Reshaping a Minibinder for Ribosomal Protein uL24

The target was uL24, a protein of the large ribosomal subunit of Burkholderia mallei. Its binding site spanned several strands and neighboring loops, where charged side chains lay among valines, leucines and alanines.

Target sequence: MNKIRKGDEVIVITGKDKGKRGVVLAVGAEHVTVEGINLVKKHVKPNPMKGTTGGVEAKTMPLHISNVALVDANGKASRVGIKVEDGKKVRFLKTTGAVLSA

Starting minibinder, 68 residues: DEYMYNFRMRQRRRNYGLIQALREKLARRGSAADIERFYQLRFTANYSNSPEAVREAYREMRRLYEAL

In silico complex, binder last:
Amino acid sequence: MNKIRKGDEVIVITGKDKGKRGVVLAVGAEHVTVEGINLVKKHVKPNPMKGTTGGVEAKTMPLHISNVALVDANGKASRVGIKVEDGKKVRFLKTTGAVLSA
Amino acid sequence: DEYMYNFRMRQRRRNYGLIQALREKLARRGSAADIERFYQLRFTANYSNSPEAVREAYREMRRLYEAL
């Protein structure tokens, strides 16, 4: 069972984006992509068919999973625990004890 | 399941402007209680398995925004 899943809200706990929050868009083996975090500039080609002029836009790049923690209901960073309830493994936030959706 | 994930993501996307505006307004004017309420509503919106609870969380965020 993965401790971080897409749809989780996380906070960056180290690095240049420390303190920023966002929802996980994708989970890889050692990295996650988080909306609005780890943005880099990328030149986008004009698309006359859509009427776009192109230019520089931000692209979200993956973060290592060790750089983020889940955000609890109090807005604080929390580690994730795994426990068994009713014969099923569930995730819970260690700070509050709250059980997370699958 | 995938249905509830997609539902929550659609609601989040629809309400993204409200989330950001409320966060900014709370930073300027929010009491500790307002900030606590905001995070509780965010948690419900992110994790609830009830479409009704998710929708209500966003309605409550709008009410909180308007009250500040």

All structures and binding outcomes here were computed, and none was measured in the laboratory. The binder met the site with two helices. Each candidate carried one mutation of the current lead, the best design so far, which at first was the starting design.

Applied to this binder, E36K was predicted to be neutral for binding. Glu36, on the binder's second helix, only grazed target Ala73, and the lysine only grazed target Asn74. Charge probably mattered little at so peripheral a position, and the starting design remained the current lead.

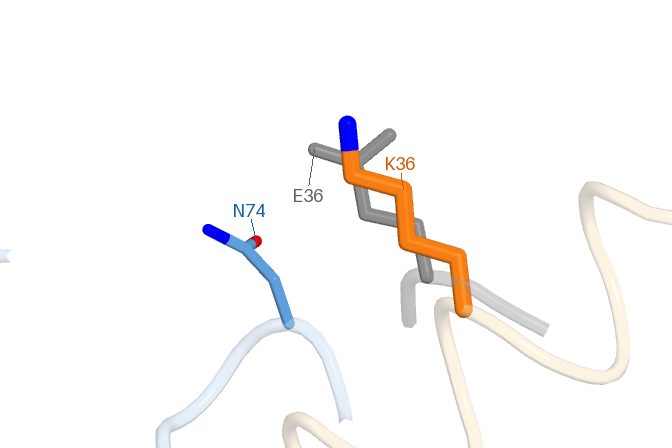
E36K beside target Asn74, with the old side chain in gray, the new one in orange and the target in blue. Dashes in these pictures mark polar contacts in a single prediction; the text counts only contacts that most of the models share.

With Q40V, the binder was expected to bind less avidly. Both residues, on the second helix, made a backbone-to-backbone hydrogen bond with target Ala73, so the local contacts did not explain the decline. Farther away, the backbone of binder Tyr47 lost its hydrogen bond to target Ser101. Glutamine was retained.

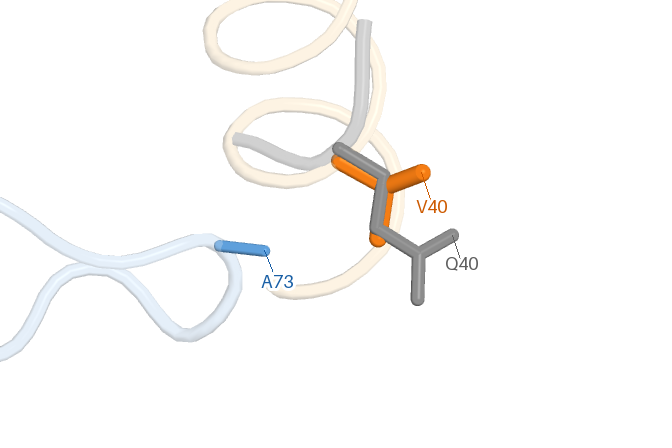
Q40V beside target Ala73.

For Y16K, the prediction was that binding held. Tyr16, on the binder's first helix, had scarcely reached target Glu35, whereas lysine formed a salt bridge with it. An exposed ion pair often does little more than repay the cost of displacing water, which may have been the case here. The mutation was not kept.

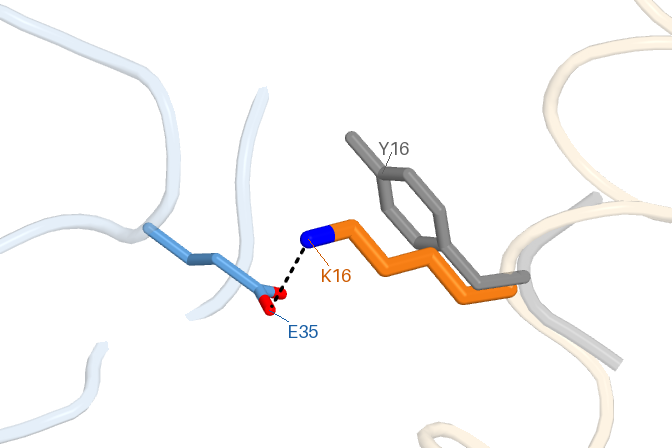
Y16K beside target Glu35.

The mutation Y5I was predicted to be slightly beneficial for binding. Binder Tyr5, on the first helix, had rested against target Lys6 and Gly7, while the smaller isoleucine merely brushed target Lys6 and Ala102. The benefit may have been indirect, since binder Arg8 gained a hydrogen bond to target Ser101 and binder Met9 shifted from target Val23 to Lys6. This candidate became the current lead.

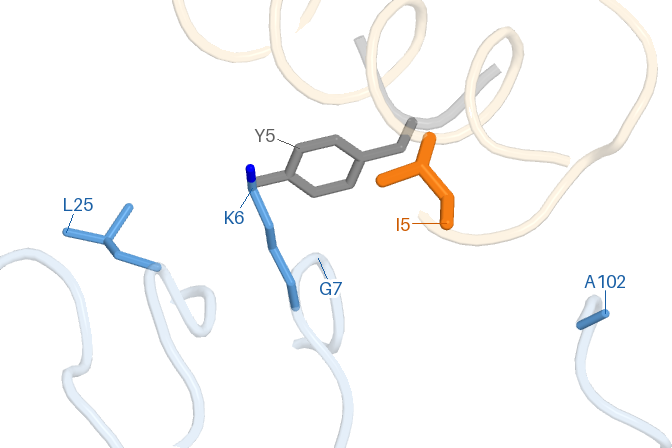
Y5I among target Lys6, Gly7, Leu25 and Ala102.

Carrying Y47F, the binder was expected to hold the target less tightly. On its second helix, Tyr47 had lain against target Asp8 and Leu100 and hydrogen-bonded to the backbone of target Glu9. The phenylalanine candidate could not be placed reliably on the target. Because the two residues differ only by a hydroxyl, that group probably helped anchor the helix, and tyrosine stayed.

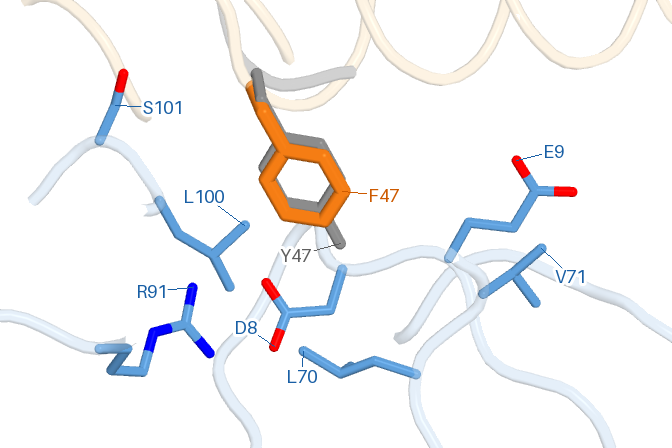
Y47F amid target residues including Asp8, Glu9, Leu100 and Ser101.

Under Y16D, computed binding worsened. In the current lead, binder Tyr16 leaned on target Glu35, and aspartate replaced that contact with a negative charge close to another. Repulsion and lost packing were both plausible causes, and the candidate was set aside.

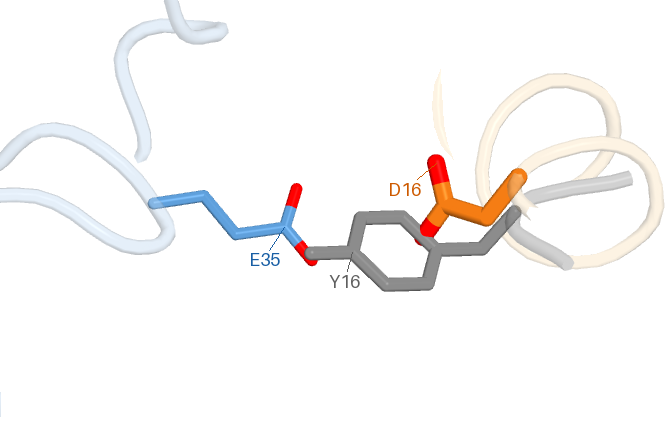
Y16D beside target Glu35.

Applied to the current lead, N49D was predicted to make little difference to binding. This binder loop position made only glancing contact with target Ser101, whether as an amide or as an acid. It appeared to contribute little, and asparagine was left in place.

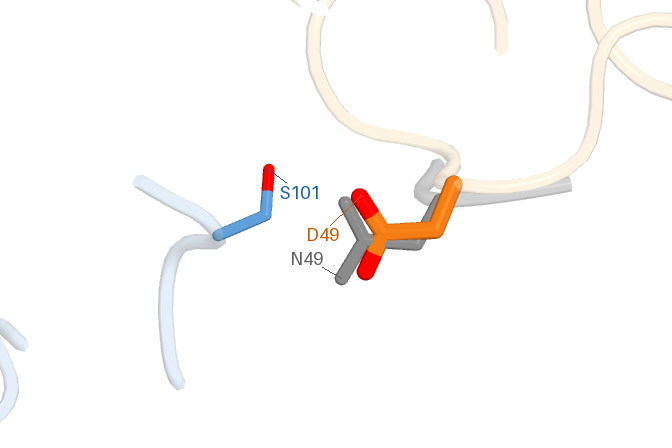
N49D beside target Ser101.

With Y16K, now made alongside Ile5, the binder was expected to bind less avidly. This time lysine found no lasting partner on the target, so the tyrosine's packing against target Glu35 was surrendered with no salt bridge in its place. Binder Arg23 also lost its salt bridge to target Glu9. The mutation was dropped, having shown that one substitution could fare differently in two nearly identical backgrounds.

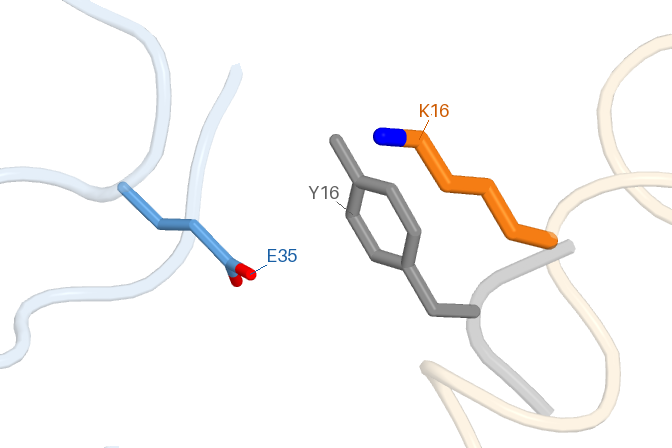
Y16K in the Ile5 binder, beside target Glu35.

For F43H, modelled binding weakened. Phe43, on the binder's second helix, had nestled among target Asp72, Ala73, Leu93 and Leu100, of which histidine kept only Ala73. The smaller, more polar ring was probably a poor partner for the leucines, and it was not adopted.

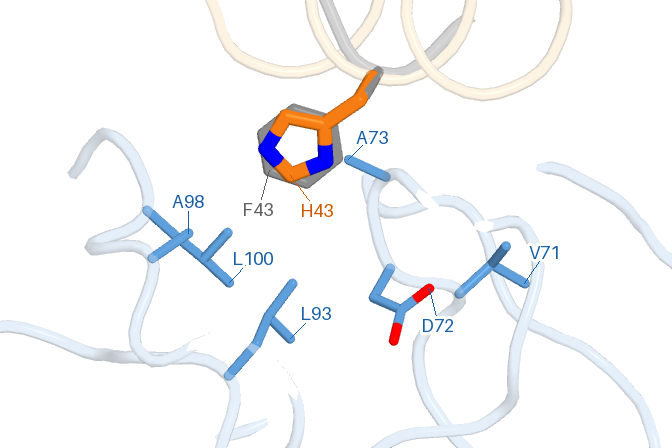
F43H amid target residues including Asp72, Ala73, Leu93 and Leu100.

At the same position, F43I was predicted to be detrimental to binding. No dependable arrangement of the complex emerged, so the new contacts were unknown. Taken with the histidine result, this suggested that the patch called for the size and flat shape of phenylalanine as well as its hydrophobicity. The current lead was unchanged.

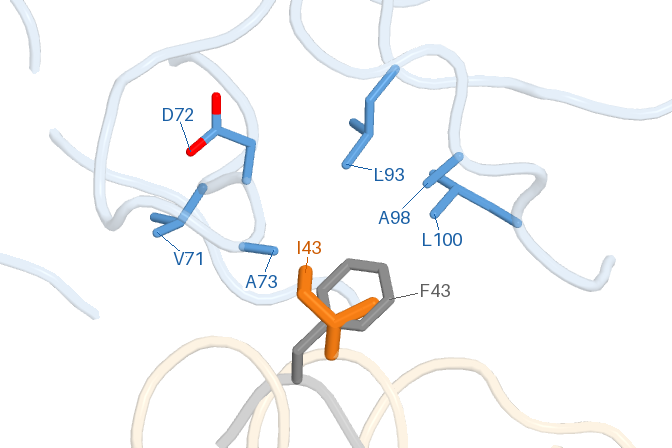
F43I amid target residues including Asp72, Ala73, Leu93 and Leu100.

With N46H, the binder was expected to grip the target less firmly. Asn46, on its second helix, had hydrogen-bonded to target Glu9, whereas the placement of the histidine candidate was uncertain. The bulkier ring may not have fitted where the short amide did, and asparagine was retained.

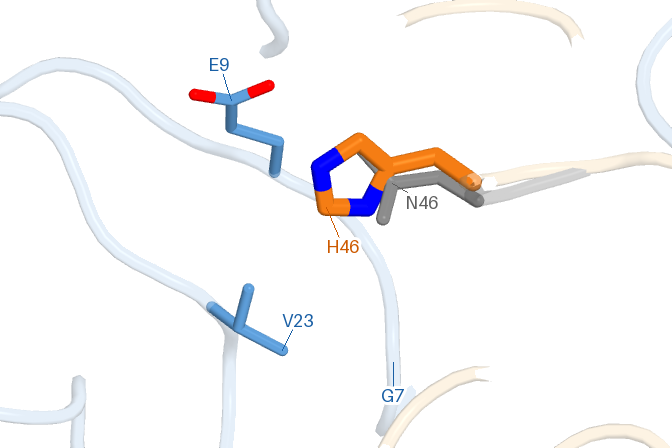
N46H among target Gly7, Glu9 and Val23.

The computed consequence of R8L was poorer binding. Leucine's side chain could not supply the hydrogen bond that binder Arg8 had made from the first helix to target Ser101. That loss was a possible cause, although the complex was too uncertain to confirm it. Arginine stayed.

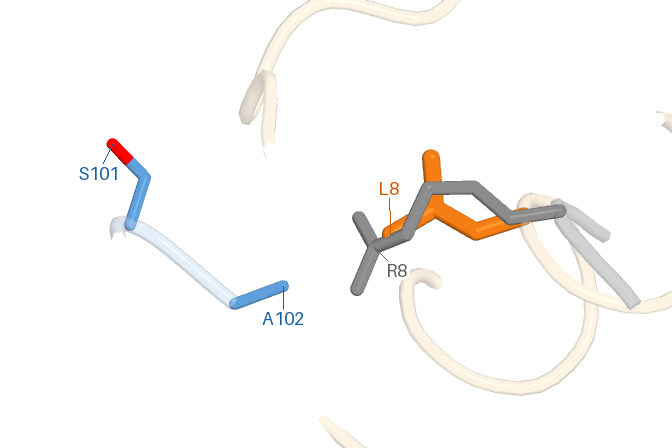
R8L beside target Ser101 and Ala102.

Applied to the current lead, R42L was predicted to be highly beneficial for binding. Binder Arg42, on the second helix, had formed a salt bridge with target Glu9. Leucine packed against that glutamate instead, while binder Arg12 took over the salt bridge. A compact nonpolar side chain may have relieved crowding among the binder's arginines while leaving the acid with charged partners. This candidate, carrying Y5I and R42L, became the current lead.

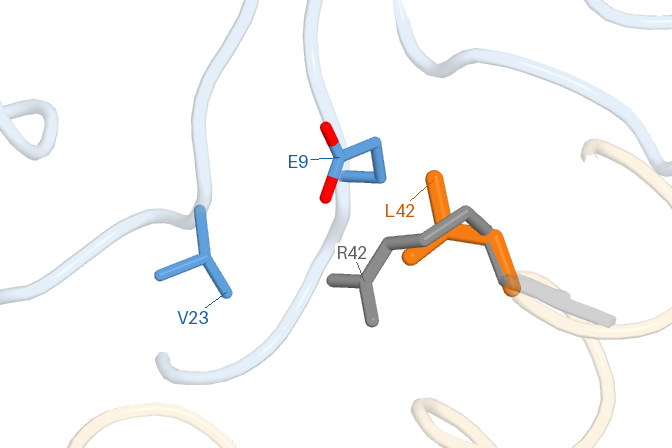
R42L beside target Glu9 and Val23.

With R12F, the binder was expected to bind far less avidly. Arg12, on its first helix, had lain against target Val23 and formed salt bridges with target Glu9 and Glu35. Phenylalanine preserved only the valine contact. A rigid ring with no polar group probably suited these acidic surroundings badly, and the mutation was discarded.

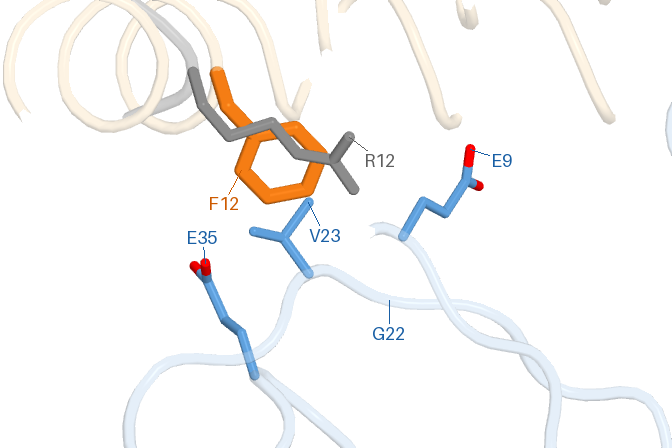
R12F among target Glu9, Gly22, Val23 and Glu35.

For L42Y, predicted binding fell sharply. Tyrosine still packed against target Glu9 and even added a hydrogen bond to it, but binder Arg12 lost its salt bridge to that residue. Binder Met9 and Tyr16 also came away from target Val23 and Glu35, respectively. The large ring seemed to disturb more than its new bond repaid, so leucine remained.

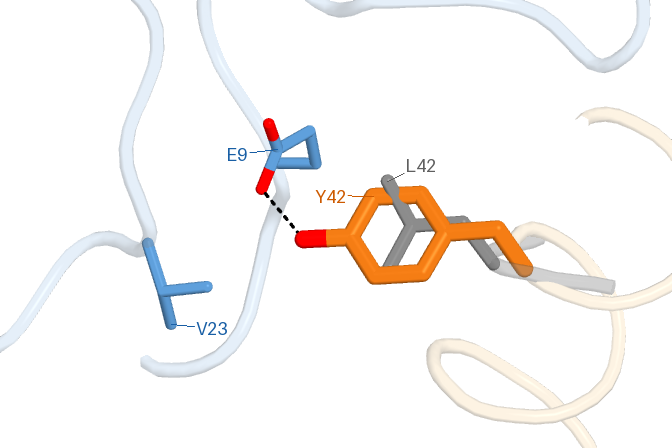
L42Y beside target Glu9 and Val23.

The mutation R12Q was predicted to be beneficial for binding. Glutamine gave up the arginine's salt bridges, kept its packing against target Val23 and added a hydrogen bond to the backbone of target Gly7. Binder Arg13 now reached target Leu25 and paired with Glu35, although binder Asn46 lost its hydrogen bond to target Glu9. Unlike phenylalanine, glutamine replaced the lost ion pairs with a polar contact of its own, which may explain their opposite outcomes. The mutation was kept.

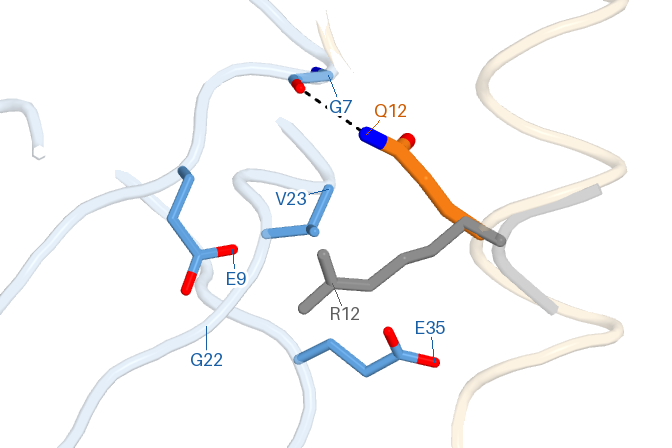
R12Q among target Gly7, Glu9, Gly22, Val23 and Glu35.

The best design overall combined Y5I, R12Q and R42L. It was predicted to bind far better than the starting design, and its interface was modelled with confidence.

Final sequence: DEYMINFRMRQQRRNYGLIQALREKLARRGSAADIERFYQLLFTANYSNSPEAVREAYREMRRLYEAL

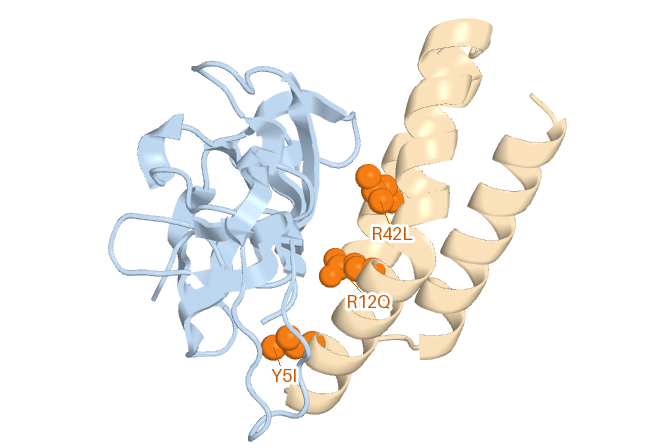
The whole final complex, with the target in pale blue, the binder in pale orange and the side chains changed by Y5I, R12Q and R42L as orange spheres.

Against this target, the predictions favored aromatic anchors on the binder's second helix: Phe43 against target Leu93 and Leu100, and Tyr47, with its hydroxyl, beside target Asp8. Facing target Glu9, they preferred a medium-sized aliphatic residue at binder position 42 and a small amide at 46, although the latter's hydrogen bond did not persist. Binder Gln40 engaged target Ala73 and Asn74. Binder Tyr39 contacted target Arg21 and binder Arg23 paired with target Glu9, but neither was tested by mutation.

On the binder's first helix, the predictions favored a neutral, hydrogen-bonding side chain at position 12, able to reach the backbone of target Gly7 while covering Val23. They also favored keeping binder Arg8 for target Ser101 and binder Tyr16 against target Glu35, with a slight preference for isoleucine over tyrosine at position 5.

The changes they disfavored in the binder were aromatic rings at 12, 42 and 46, a charge at 16, leucine at 8, valine at 40, and every tested replacement of the anchors. Altering charge at the peripheral positions 36 and 49 brought no predicted gain. An added salt bridge or hydrogen bond was a poor guide by itself, since the clearest predicted gains came from removing an arginine whose acidic partner was then taken up by another binder residue.